The target is a putative lipoprotein from Croceibacter.

Target sequence: MLRTYIKTILIVLGFGLSSCNSQTTEVITVVNEEEFNTLLANNSNAQLIDVRTVNEFNNGFINNAENIVYDINFKNKLEALDKTKPVMVYCKSGGRSAKASKILEAEGFKIVYDLDGGYDNYRKKAQ

Starting minibinder: SDDSDDDRELKRQLRNKIQQQLQQRPSQQRQQMLQMILRMLNQVKDDDSEALLMVFMMYLALQ

All structures and binding effects described here are computed predictions, not experimental measurements.

## Mutant 1: L14M

Leu14, in the binder's first helix, rests against target Ile72. As a result of L14M, predicted affinity rises, and this mutant becomes the parent for what follows. Met14 meets the same isoleucine, while binder Met57 eases away from target Lys102 and Ile103. The more flexible methionine may fit Ile72 better, though the contacts alone do not explain the gain.

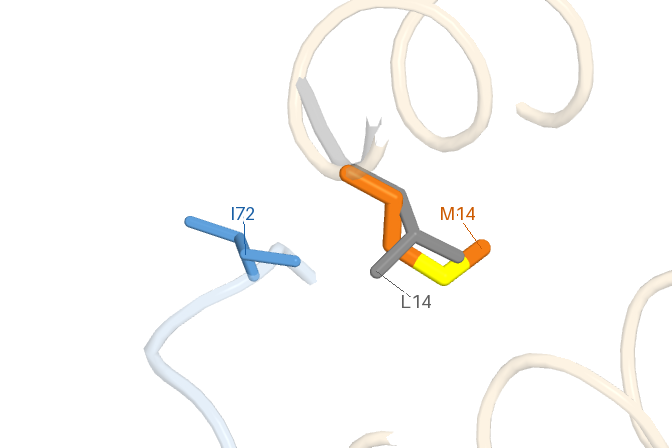
L14M beside target Ile72, with the old binder laid onto the new pose; the old side chain is gray, the new one orange and the target blue. Each close-up shows one of several predicted models, with close polar atoms joined by dashes; the text follows the consensus of the predictions, so the two can differ.

## Mutant 2: L53D

Leu53, in the binder's third helix, lies against target Lys99, Lys102 and Ile103. One would expect the L53D mutant to bind far more weakly than the parent. Asp53 forms a salt bridge with Lys99 but loses the other partners. A charge pair apparently cannot replace nonpolar contact with the isoleucine and the lysines' hydrocarbon stems.

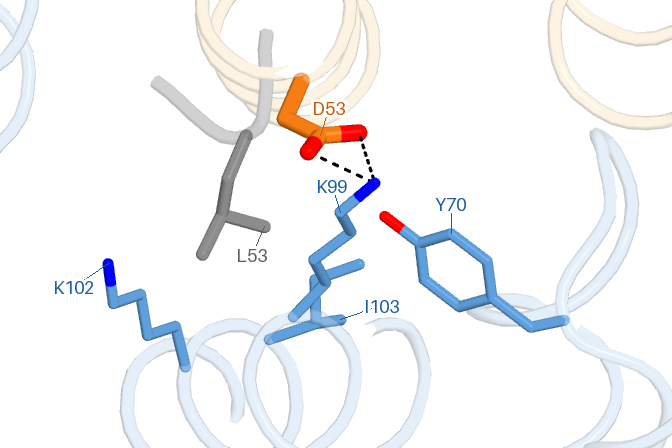
L53D among target Tyr70, Lys99, Lys102 and Ile103.

## Mutant 3: M14E and M40I

Binder Met14 touches target Ile72, and Met40, in the second helix, touches target Tyr5. Together, M14E and M40I yield a much looser binder in the prediction. No reliable bound arrangement emerges. Placing a charge beside Ile72 is a plausible cause, but the mutations' effects cannot be separated.

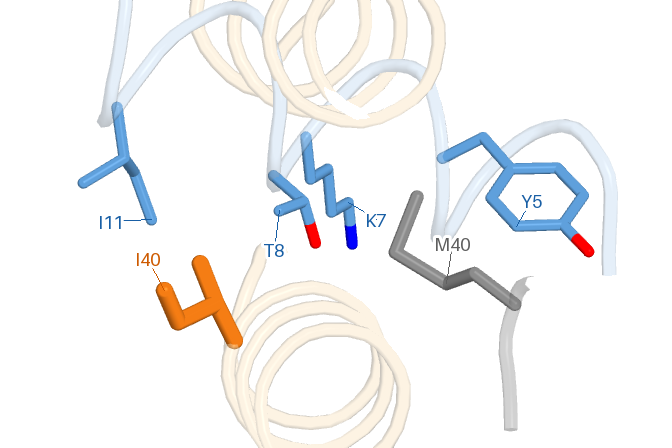
M40I laid onto the parent's pose, near target Tyr5, Lys7, Thr8 and Ile11.

## Mutant 4: Q43E and F56I

Gln43, in the binder's second helix, has no lasting target contact, whereas Phe56, in the third, sits against target Tyr70, Ile72 and Ile103. The prediction flags this pair for a possible large loss of affinity. The binder cannot be placed with confidence. Removal of the well-connected aromatic ring is the likelier cause, although it is not tested alone.

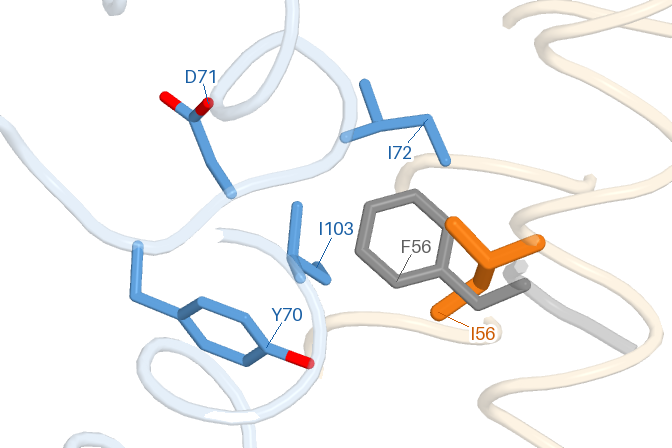
F56I with target Tyr70, Asp71, Ile72 and Ile103.

## Mutant 5: D2T

Asp2, at the start of the binder's first helix, has no consistent partner on the target. D2T leaves the binder's modelled hold about as it was. Thr2 finds no partner either, which probably explains why losing the charge matters so little. The parent keeps Asp2.

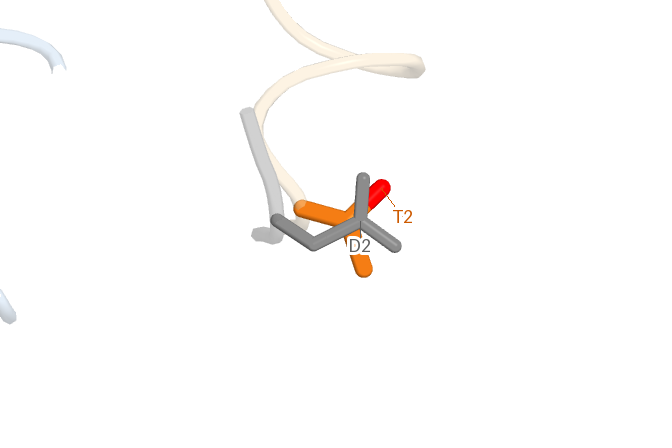
D2T, with no target residue near enough to draw.

## Mutant 6: D6P and M57I

Binder Asp6, in the first helix, forms a salt bridge with target Arg96, while Met57 only grazes target Lys102, Ile103 and Ala106. With D6P and M57I, computed binding comes out far weaker than the parent's. Pro6 touches Arg96 without pairing charges, the binder shifts, and its Gln13 loses a hydrogen bond to the backbone of target Ile72. New salt bridges from binder Asp2 and Asp3 do not compensate. Proline may distort the helix, though M57I could contribute.

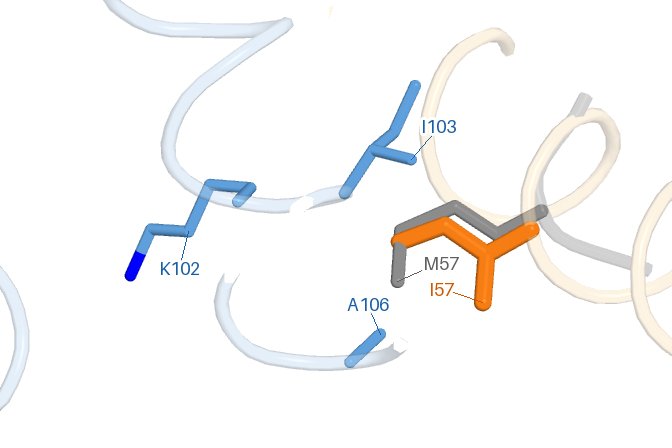
M57I near target Lys102, Ile103 and Ala106.

## Mutant 7: Q43S

Binder Gln43 makes no persistent contact with the target. As a result of Q43S, predicted affinity is essentially neither gained nor lost, and the parent stays. Ser43 is equally unengaged, suggesting that this position contributes little. Binder Leu10 loses contact with target Tyr70 at no evident cost.

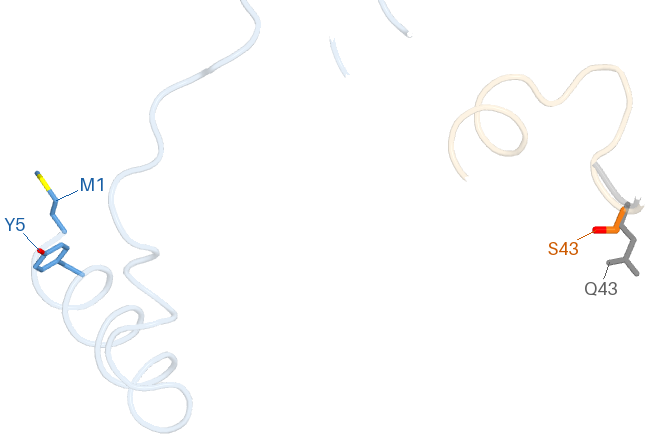
Q43S with target Met1 and Tyr5.

## Mutant 8: D6V and Y59W

Binder Asp6 pairs with target Arg96, and Tyr59, in the third helix, leans on target Ile72. One would expect this double mutant to bind more tightly, and it becomes the parent. In a shifted pose, Val6 meets target Tyr70 and Arg96, while Trp59 stays on Ile72, joined by binder Lys17. Added nonpolar surface may outweigh the lost salt bridge, but neither mutation can be credited alone.

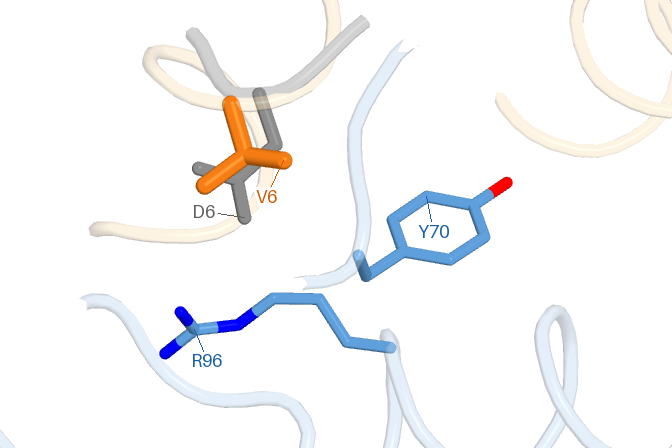
D6V beside target Tyr70 and Arg96.

## Mutant 9: L53Y and M57V

Binder Leu53 covers target Lys99, Lys102 and Ile103, and binder Met57 now also reaches Lys102 and Ile103. Applied together, L53Y and M57V yield a binder predicted to be roughly equivalent to the parent, and neither is kept. Tyr53 retains leucine's partners, Val57 falls out of steady contact, and the pose moves. A ring seems tolerated at position 53, although opposing effects could be cancelling.

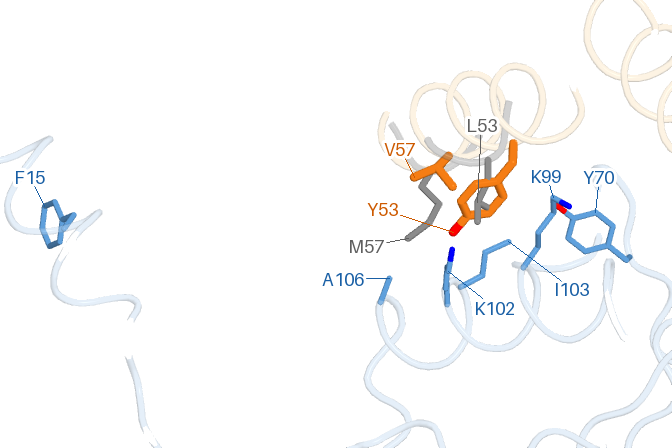
L53Y and M57V with target residues including Lys99, Lys102, Ile103 and Ala106.

## Mutant 10: D2T

In the current parent, binder Asp2 bridges to target Arg96 but also lies near the negatively charged target Glu56. D2T is flagged as making possibly no difference to predicted affinity, and is not adopted. Thr2 merely brushes target Lys92 and Arg96. Removing an attraction and a repulsion together may leave the balance unchanged.

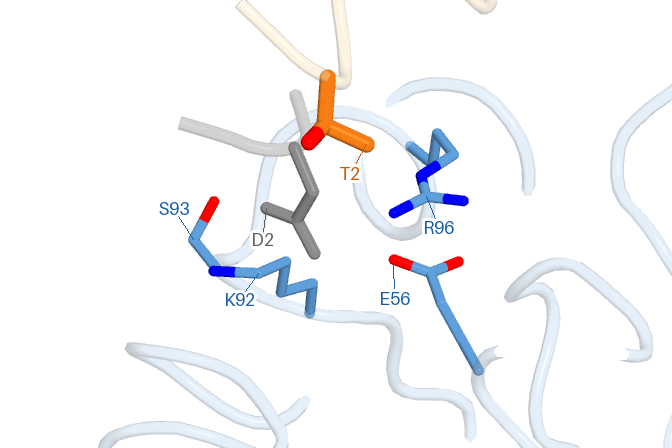
D2T near target Glu56, Lys92, Ser93 and Arg96.

## Mutant 11: D2N and M57Y

Binder Asp2 sits by target Glu56 and Arg96, and Met57 rests on target Lys102 and Ile103. D2N with M57Y leaves the modelled hold much looser than the parent's. Asn2 has no steady partner, Tyr57 meets target Ala106 instead, and the binder shifts. Since threonine removes the charge at position 2 harmlessly, the bulky tyrosine is the stronger suspect.

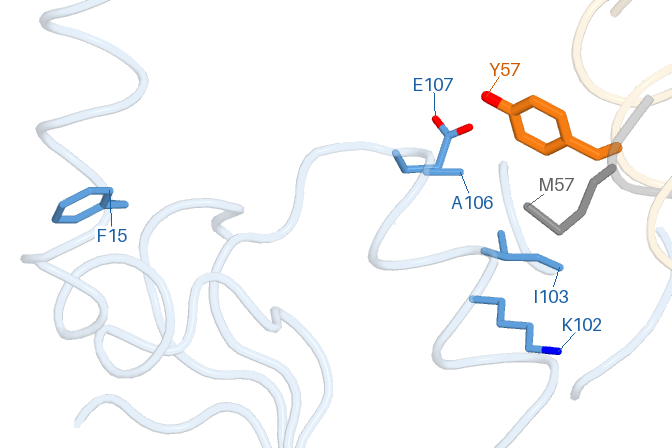
M57Y with target Phe15, Lys102, Ile103, Ala106 and Glu107.

## Mutant 12: D2T and L53F

Binder Asp2 pairs with target Arg96, and Leu53 lies across target Lys99, Lys102 and Ile103. With D2T and L53F, predicted binding comes out stronger, making this the new parent. Phe53 keeps leucine's partners and Thr2 only skims the target. Binder Asp7 loses its salt bridge to target Lys99, and binder Met57 loses its packing. Because D2T alone is neutral on the same parent, the gain probably comes from phenylalanine, whose broad face may cover this patch better.

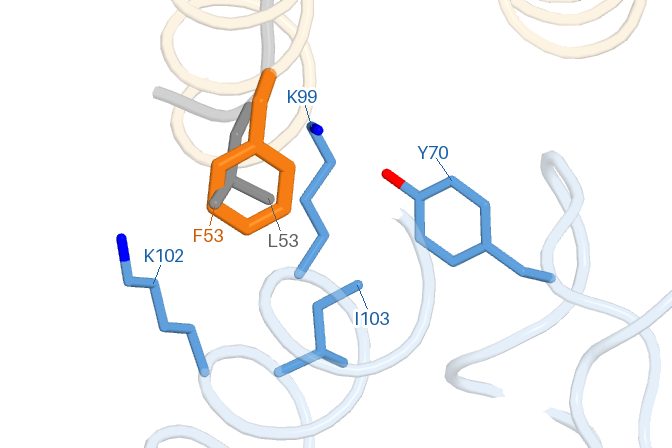
L53F among target Tyr70, Lys99, Lys102 and Ile103.

## Mutant 13: M14Y and W59Y

Binder Met14 and Trp59 both press on target Ile72. As a result of M14Y and W59Y, predicted affinity falls. Tyr14 still reaches Ile72, but Tyr59 does not, and binder Phe56 loses target Tyr70 and Ile72. Tyr59 does reach Ile72 in earlier parents, so the trouble may lie in how these side chains fit together.

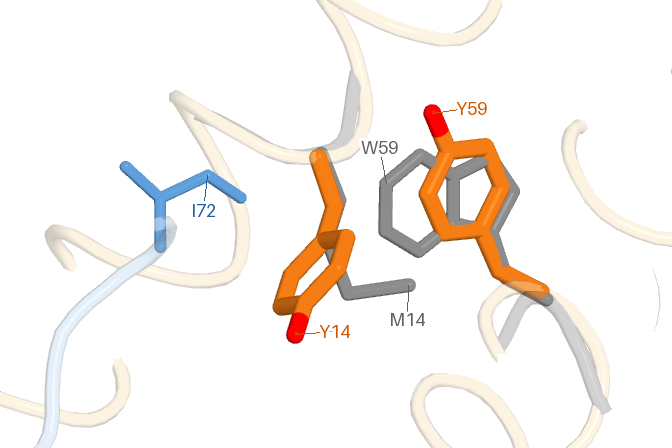
M14Y and W59Y around target Ile72, with the old binder laid onto the new pose.

## Mutant 14: L10A and L60V

Binder Leu10, in the first helix, touches target Ile72. Leu60, in the third, nestles against target Lys75 and Ile103, and its backbone hydrogen-bonds to Lys75. One would expect the double mutant to bind far more weakly than the parent. There is no dependable pose to inspect, but shortening both leucines plausibly leaves gaps in the nonpolar interface.

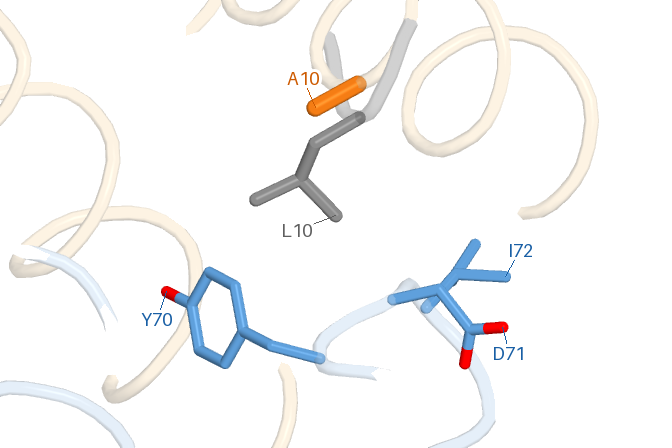
L10A laid onto the parent's pose, near target Tyr70, Asp71 and Ile72.

## Mutant 15: F53I and L60W

Binder Phe53 spans target Lys99, Lys102 and Ile103, while Leu60 meets target Lys75 and Ile103. F53I and L60W yield a binder modelled as much looser. In a shifted pose, Ile53 keeps only Lys99, and Trp60 lies against target Lys75 and Asn76. Both positions let go of Ile103, which may account for the loss.

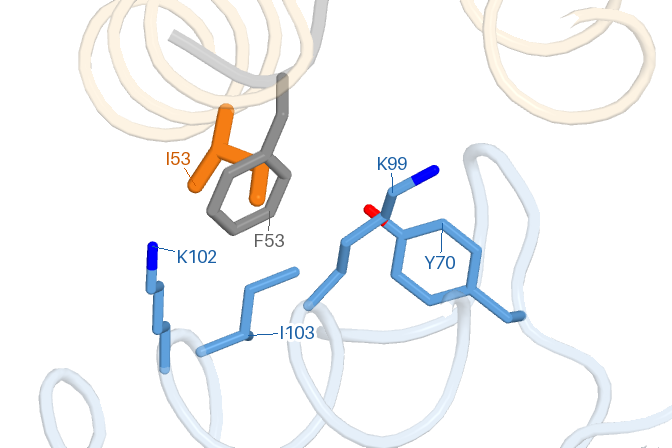
F53I with target Tyr70, Lys99, Lys102 and Ile103.

## Mutant 16: L60W

Here binder Leu60, the partner of target Lys75 and Ile103, changes alone. The prediction flags L60W for a possible large drop in affinity. Trp60 contacts target Lys75 and Glu107, giving up Ile103 and the backbone hydrogen bond to Lys75. Tryptophan seems too large for leucine's place. This mutation could explain the previous result by itself, so the cost of F53I remains unknown.

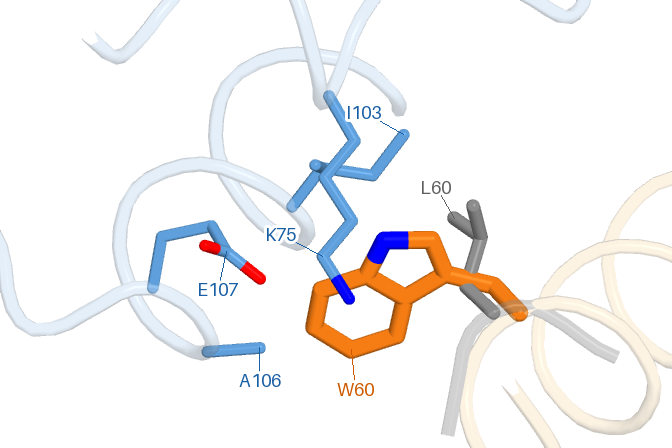
L60W near target Lys75, Ile103, Ala106 and Glu107.

## Mutant 17: Q13L and F56L

Binder Gln13, in the first helix, touches target Ile72, and Phe56 spans target Tyr70, Ile72 and Ile103. Q13L with F56L leaves the predicted hold looser than the parent's. Leu13 stays on Ile72, but Leu56 only grazes Tyr70 and Ile103, and binder Lys17 slips off Ile72. As with F56I, the missing ring is a likely but unisolated cause.

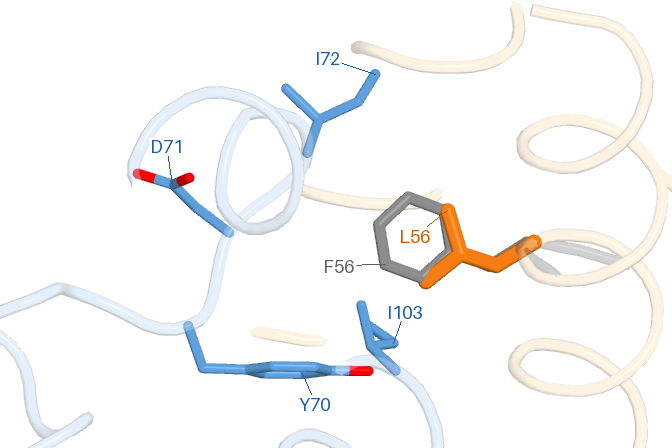
F56L with target Tyr70, Asp71, Ile72 and Ile103.

## Mutant 18: V6K and W59V

Binder Val6 rests on target Arg96, and Trp59 on target Ile72. With V6K and W59V, computed binding comes out far weaker. Lys6 touches target Thr53 and brings a positive charge close to Arg96, while Val59 hardly reaches Ile72. The binder shifts, and its Leu10 trades Ile72 for target Asp71. Charge repulsion and lost nonpolar contact may both contribute.

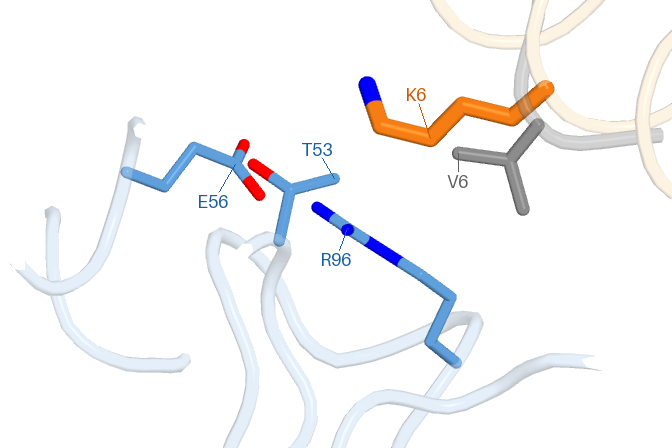
V6K near target Thr53, Glu56 and Arg96, with the old binder laid onto the new pose.

## The final design and what the target favors

The best design is mutant 12, which carries D2T, D6V, L14M, L53F and Y59W. It is predicted to bind far better than the starting minibinder, and its interface is modelled with confidence.

Final sequence: STDSDVDRELKRQMRNKIQQQLQQRPSQQRQQMLQMILRMLNQVKDDDSEALFMVFMMWLALQ

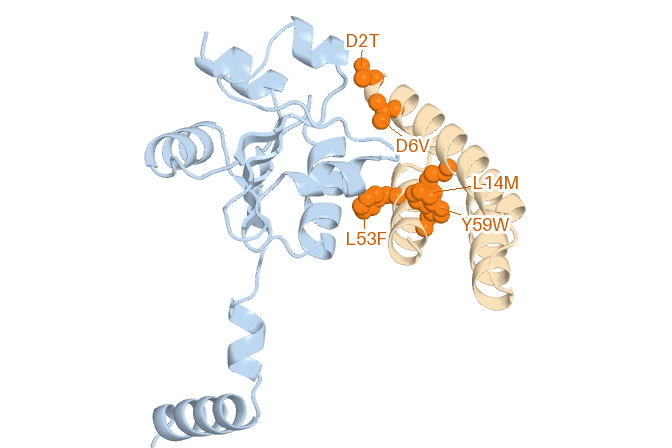
The final complex, with the target pale blue, the binder pale orange and side chains that differ from the start as orange spheres.

The predictions favor a binder that covers target Ile72 and Ile103 with well-fitted nonpolar surface. Binder Leu10, Met14 and Trp59 surround Ile72, helped by Gln13 and Lys17. Binder Phe56 links that cluster to target Tyr70 and Ile103, and Phe53 covers target Lys99, Lys102 and Ile103. Position 60 favors leucine, which reaches Ile103 while keeping its backbone hydrogen bond to target Lys75.

At the edge, binder Val6 suits target Arg96, with which binder Asp3 forms a salt bridge, and binder Ser49 hydrogen-bonds to target Lys99. Individual salt bridges appear more expendable than the nonpolar contacts, and binder positions 2 and 43 tolerate small polar residues.

The clearest things to avoid in the binder are aspartate at 53 and tryptophan at 60. With less certainty, because they come from paired mutations, the predictions also disfavor proline or lysine at 6, glutamate or tyrosine at 14, tyrosine at 57, and smaller side chains at 10, 56, 59 or 60.